Designing a minibinder against a Bacillus spore germination protein

This site on a Bacillus spore germination protein mixes strands, loops and helices, with oily side chains lying among charged ones. A binder has to cover nonpolar surface while replacing the hydrogen bonds that polar groups lose when water is pushed out. Here a 67-residue minibinder is varied, and each mutant is compared with the current lead, the best design up to that point. Nothing is measured in a lab: structures and outcomes alike are computed predictions.

Target sequence: MLEDGRAKIDGIALFKKGKYINHINLEQSYLLRLLDSPIKHGSYETKVEDDNKEGRIFLRSLDSKSKYKIKNEKNPVINIKLSLKIQVKKVPKWIDLSKKADVQKTEKLLEAHFNKQIEQLISIFQEYEVDPIGLGERLKAKSKNWNYQHYLSFYPQMNISVDTNVDIIQTGLDE

Starting binder: FLGPPMIFPLTLGRKKYNLRVRGSYEDMAVEFEEAADSDPDAELDEEELFEKFEEVLERYREIKAAQ

Computed backbone of the complex, before any changes:
């Protein structure tokens, strides 16, 4: 359930019918918040790789918007379009954000990163059979003959994909 | 479309949290965000925490049942 008072409480706890199931870490919590509602402030750090080079990027979200496209009510396929405007706080030395080409490359790296990490997070929710994003509510809103038990039967295998667009607005680095 | 989380302040002496709760009661996600005015060095009373958290769960259940 909750960690004891000697340990810092981090991340988000997931519950099913009032019972604790598991929790997700701070990085995963940030990703969940991107899917749920617009975020105007939030710090995120992650590893990026390009060929043999790797490093960490520190960023702050300035704005995020998500749009859910649902296809085939009977066997739903969900595509989540995420638009993210960010301020970059720190990059590896092999990225030079003063160069437009490096900005565009960094956007592509982050887009691929968010797509992968968010899809993995959703797969974890499907494995736990918990729906904290509220995909069931979104499907219900578009359904004429909603059956929650039927939804529960196919939710673990439902096809969910993420298409992220990243727009770097400002670097935010003091030179 | 899920909407913003509901926020429940939770005070445990000098330790303070904002509980950010989202989702249906069937599928809840709860974030324990330590408040800006919380004493980071204060000890967490686990018994009081469980009691107050259960109160938040019951309030959340009631709110969602009324919707």
């Amino acid at each position: 359930m909750l960690e004891d008072g000697r340990a810092k409480i981090d991340g988000i706890a997931l519950f099913k019918k009032g019972k604790y199931i598991n929790h997700i870490n701070l990085e995963q919590s940030y990703l969940l918040r991107l899917l749920d509602s617009p975020i105007k402030h939030g710090s995120y750090e992650t590893k990026v790789e390009d060929d043999n080079k790797e490093g960490r990027i520190f960023l702050r979200s300035l704005d995020s918007k998500s749009k859910y496209k649902i296809k085939n009510e009977k066997n739903p396929v969900i595509n989540i379009k995420l638009s993210l405007k960010i301020q970059v706080k720190k990059v590896p030395k092999w990225i030079d954000l003063s160069k437009k080409a490096d900005v565009q490359k960094t956007e592509k790296l982050l887009e691929a990163h968010f797509n992968k990490q968010i899809e993995q997070l959703i797969s974890i929710f499907q494995e736990y059979e918990v729906d904290p994003i509220g995909l069931g509510e979104r499907l219900k809103a578009k359904s004429k003959n909603w059956n929650y038990q039927h939804y529960l039967s196919f939710y673990p295998q439902m096809n969910i994909s993420v298409d992220t667009n990243v727009d770097i607005i400002q670097t935010g680095l003091d030179e | 479309f899920l909407g913003p989380p509901m926020i429940f302040p939770l005070t445990l002496g000098r330790k303070k949290y904002n509980l950010r709760v989202r989702g249906s009661y069937e599928d809840m996600a709860v974030e324990f965000e330590e408040a800006a005015d919380s004493d980071p060095d204060a000890e967490l009373d686990e018994e009081e925490l469980f009691e107050k958290f259960e109160e938040v769960l019951e309030r959340y259940r009631e709110i969602k049942a009324a919707q």

All mutations are in the binder. The starting design is the first lead, and it cannot be placed reliably on the target.

Mutant 1. The combination of P5V in a loop, E31D in strand 3 and L49M in the helix underperforms in silico. E31D keeps the negative charge on a shorter side chain, but neither design docks convincingly, so contacts cannot explain the decline.

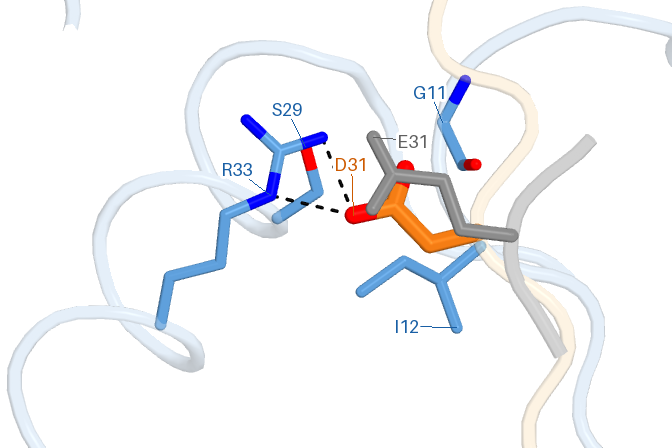
E31D near target I12, S29 and R33, with the old side chain gray, the new one orange and target residues blue. The close-ups each come from a single predicted structure, whose polar contacts are dashed; the text follows the consensus of the predictions, so the two can differ.

Mutant 2. R22K in strand 2, with M28E and F32R in strand 3, is expected to hurt. Two nonpolar side chains become charged and would be costlier to bury, though without a dependable pose that reason remains a guess.

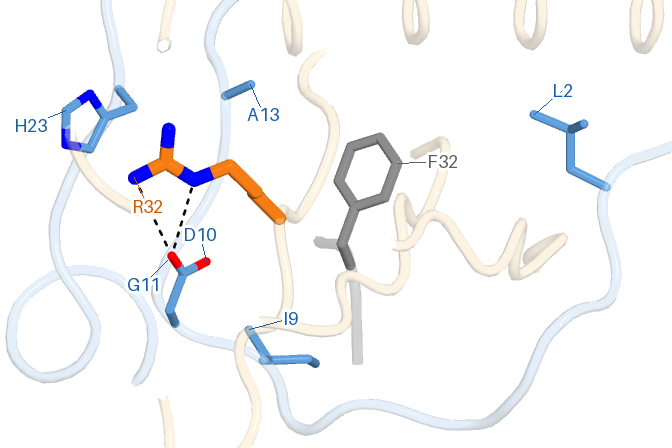
F32R near target I9, D10, G11 and A13.

Mutant 3. F1E at the N-terminus, V30Y in strand 3 and E46K in the helix together underperform in silico. They add an acid, enlarge a strand residue and reverse a charge, and the binder's position stays unresolved.

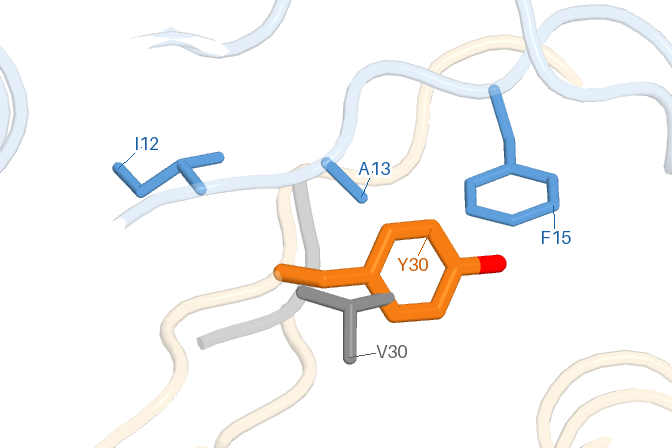
V30Y near target I12, A13 and F15.

Mutant 4. Pairing F32L in strand 3 with L44V in a loop is expected to hurt. Both side chains shrink while staying hydrophobic, and there are still no trustworthy contacts to interpret.

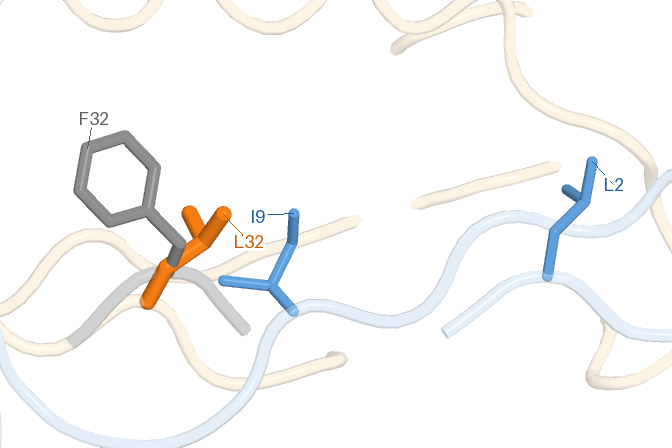
F32L near target L2 and I9.

Mutant 5. With the loop mutations F1Y, L2Y and E26D, the binder underperforms in silico. Two tyrosines and a shorter acid produce no clear binding mode, and the starting design remains the current lead.

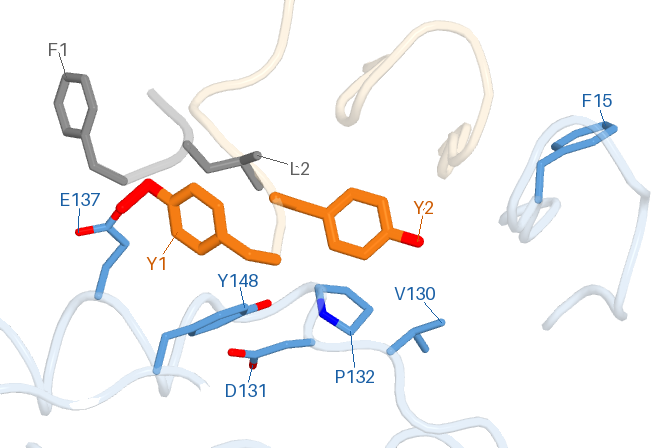
F1Y and L2Y near target V130, D131 and P132, with the old binder laid onto the new pose.

Mutant 6. M28T and A29F in strand 3, joined by F50I in the helix, outperform the current lead by a wide margin in silico. The binder now takes a defined position. T28 forms a backbone hydrogen bond with the backbone of target F15, as paired strands do, and F29 rests against target L14, V130, D131 and P132. I50 makes no consistent contact at this stage. The new ring plausibly covers a largely nonpolar patch beyond alanine's reach, and threonine suits a strand, but their effects are not separated. All three mutations carry forward.

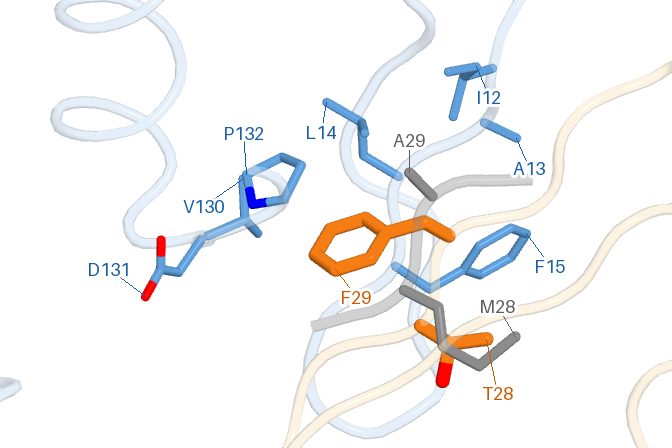
A29F and M28T near target L14, F15, V130, D131 and P132.

Mutant 7. F32I in strand 3 plus E46V in the helix is expected to hurt badly. F32 lies against target I9 and D10 and shares a backbone hydrogen bond with target G11. I32 touches target L2 and I9 but lacks that bond. V46 loses a marginal contact with target G5, while binder S24 gains one with target E137. Isoleucine branches close to the backbone and may disturb the strand pairing, although E46V could share the blame.

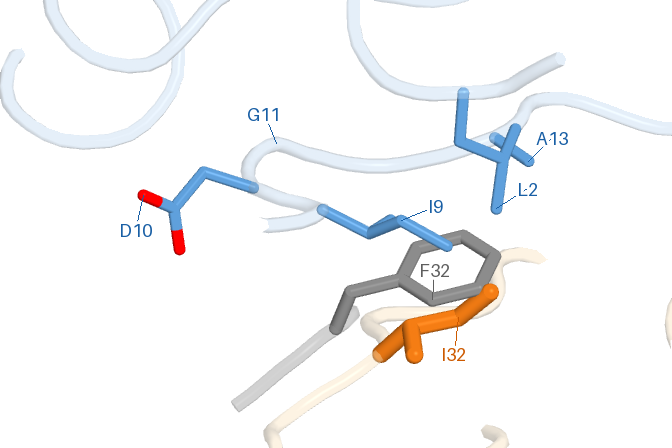
F32I near target L2, I9, D10 and G11.

Mutant 8. Combining F29D and V30K in strand 3 with L49R in the helix underperforms severely in silico. In the current lead, F29 covers the patch around target L14, V30 pairs with the backbone of target A13 and touches target F15, and L49 meets target I9. The mutant no longer docks reliably, probably because charges now face surfaces that favor hydrocarbon.

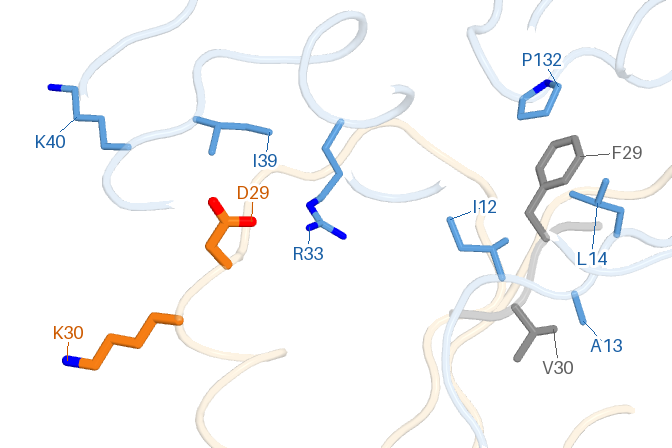
F29D and V30K near target I12, A13, L14 and P132, with the mutant laid onto the earlier design's pose.

Mutant 9. The N-terminal mutation F1M, together with T28V in strand 3, is expected to hurt greatly. Beforehand, F1 leans on target R138 and T28 pairs with target F15; afterward, the whole placement is uncertain. Valine could in principle make the same backbone bond, so the contacts do not explain the size of the loss. Threonine's hydroxyl may matter, but it is not tested alone.

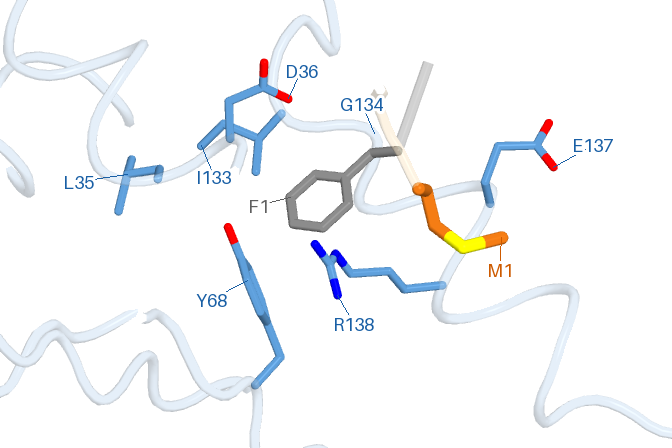
F1M near target D36, I133, G134, E137 and R138.

Mutant 10. F32L in strand 3 and F53L in the helix strongly outperform the current lead in silico. L32 keeps the contacts with target I9 and D10 and the backbone bond to target G11, while L53 still meets target F15. Elsewhere, binder E46 now touches target K8 and I9 and hydrogen-bonds to the latter's backbone. Binder E26 loses its salt bridge to target K16, and binder L44 eases away from target I9. The smaller leucines may let the helix settle differently against the target. F32L also appears in mutant 4, with another partner and a lead that does not dock reliably, so a losing combination need not condemn each of its members. Both mutations are kept.

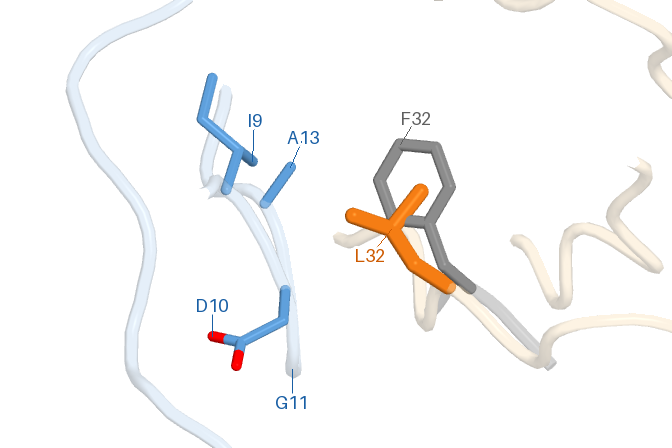
F32L near target I9, D10, G11 and A13.

Mutant 11. F1M and L44V in loops, with L57V in the helix, are expected to help. Position 1 trades a backbone bond with target I133 for glancing contacts in that area. V44 gives up a faint contact with target I9, and V57 stays against target F15. Binder E54 gains contacts with target K19 and Y20, as does binder R61 with target K17. Meanwhile, L32 leaves target D10, and E46 loses target K8 and its bond to target I9. Closer seating of the helix's later turns may outweigh these losses. This mutant becomes the current lead, and its M1 suggests that T28V or the different background lies behind the result for mutant 9.

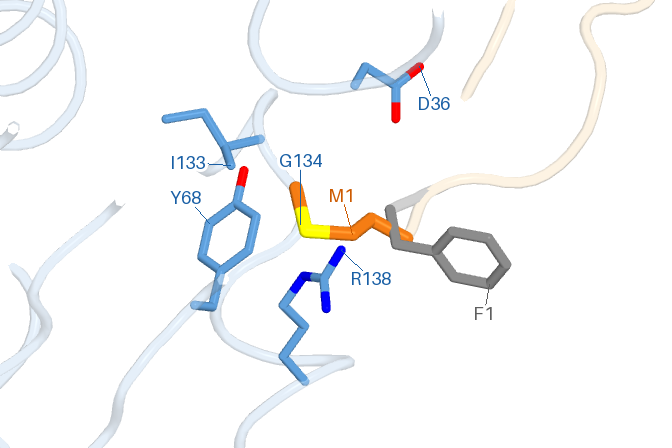
F1M near target D36, I133, G134 and R138.

Mutant 12. M1F and Y25F in loops, with I7V in strand 1, leave the prediction essentially unchanged. F1 rests on target R138, and position 7 stays out of the interface. Without its hydroxyl, residue 25 loses the hydrogen bond to target W146, but the ring lies against target G136, E137, K140, W146 and Y148. Binder F29 loses touch with target V130. Broader packing may offset the losses, and the current lead stands.

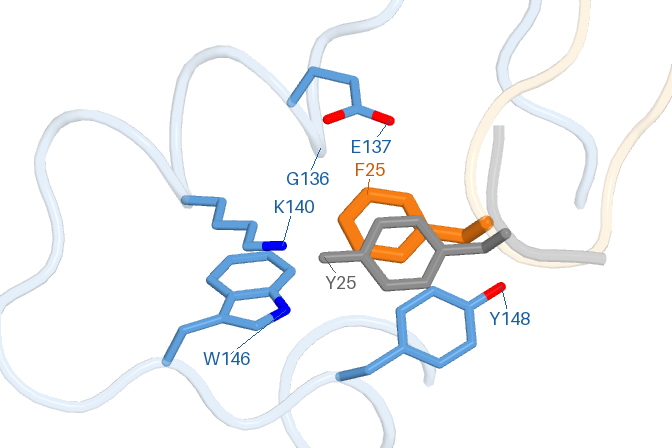
Y25F near target G136, E137, K140, W146 and Y148.

Mutant 13. A binder carrying M1V at the N-terminus and R61Y in the helix underperforms in silico. V1 sits against target G134 and E137, but Y61 loses arginine's contacts with target K17 and G18. Binder Y25 moves from target W146 and Y148 to pair with the backbone of target K17, and binder S24 loses its hydrogen bond to target E137. A rigid ring may substitute poorly for flexible arginine, and the loop rearrangement may add to the cost.

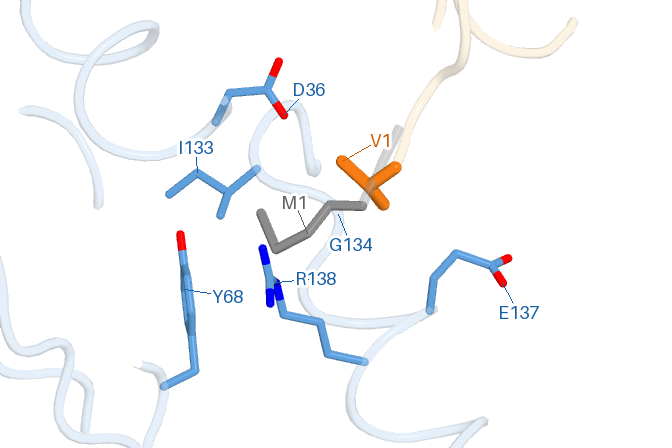
M1V near target G134, E137 and R138.

Mutant 14. Introducing L2Y in the N-terminal loop and D27Y in strand 3 is expected to hurt. Y2 retains contact with target P132 and G134 and adds a hydrogen bond to the backbone of target D131. Y27 lies against target V130 and D131, but forfeits aspartate's own bond to that backbone and its salt bridge with target K16. Binder S24 and Y25 also release target E137, W146 and Y148. The extra aromatic surface apparently cannot replace this polar network.

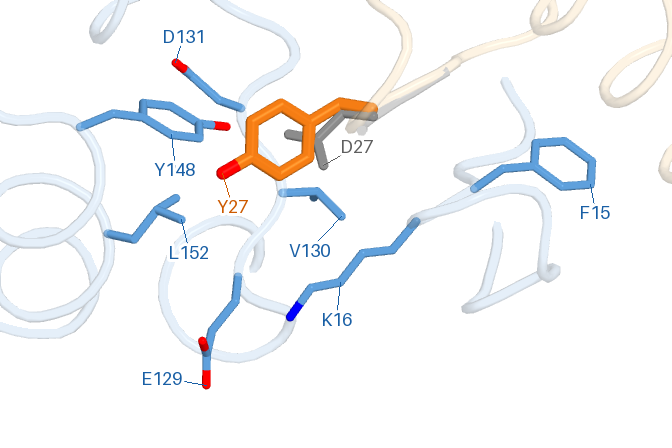
D27Y near target K16, V130 and D131.

Mutant 15. The loop mutations L2H and Y25F, with E54H in the helix, underperform in silico. H2 bonds to the backbone of target D131 but gives up leucine's packing against target P132 and G134. F25 leaves target W146 and Y148 and only grazes target K17. H54 preserves glutamate's contacts with target F15 and Y20 but loses target K19. Binder S24, F29 and L32 also lose target E137, V130 and I9, respectively. Since Y25F is tolerated in mutant 12, the histidines or the combination seem the likelier cause.

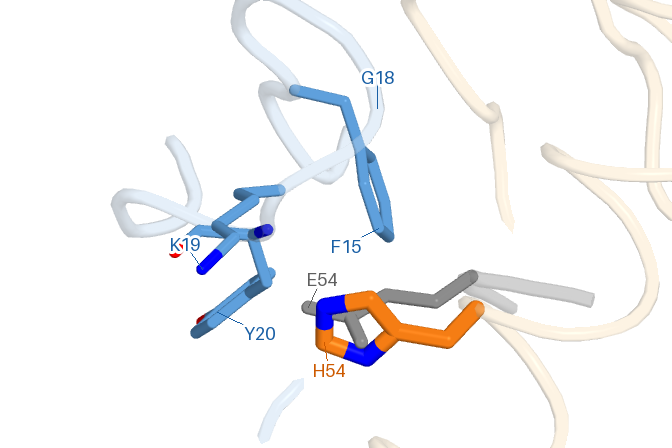
E54H near target F15, G18, K19 and Y20.

The best design overall is mutant 11, which far outperforms the start in silico and has a confidently predicted interface. It carries F1M, M28T, A29F, F32L, L44V, F50I, F53L and L57V.

Final binder: MLGPPMIFPLTLGRKKYNLRVRGSYEDTFVELEEAADSDPDAEVDEEELIEKLEEVVERYREIKAAQ

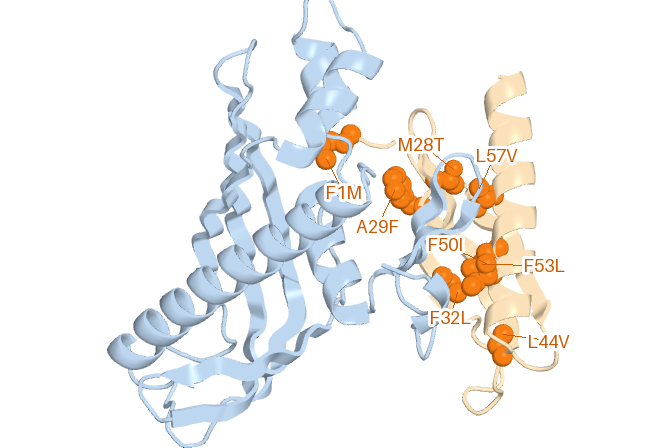
The final complex, with the target pale blue, the binder pale orange and side chains that differ from the start as orange spheres.

The predictions favor a binder that pairs its backbone with the target's: binder E26, T28, V30 and L32 bond to target K17, F15, A13 and G11, respectively. Along that stretch, the preferred combination has threonine at 28, an aromatic ring at 29 for the patch around target L14 and P132, a compact hydrophobe at 30 and leucine at 32. The helix adds aliphatic side chains, with L49 and I50 on target I9 and L53 and V57 on target F15, while the longer E54 and R61 reach target K17 through Y20. Binder L2 covers target P132 and G134.

Around this core, the favored design matches polar groups. Binder R22, D27 and E31 form salt bridges with target D36, K16 and R33, and binder S24 and Y25 hydrogen-bond to target E137 and W146. The predictions disfavor sets that put charges at binder positions 29, 30 and 49, valine at 28, isoleucine at 32 or tyrosine at 27 or 61, as well as those that pull Y25 away from target W146 and Y148. Because every mutant changes several residues, each single-position preference remains an inference.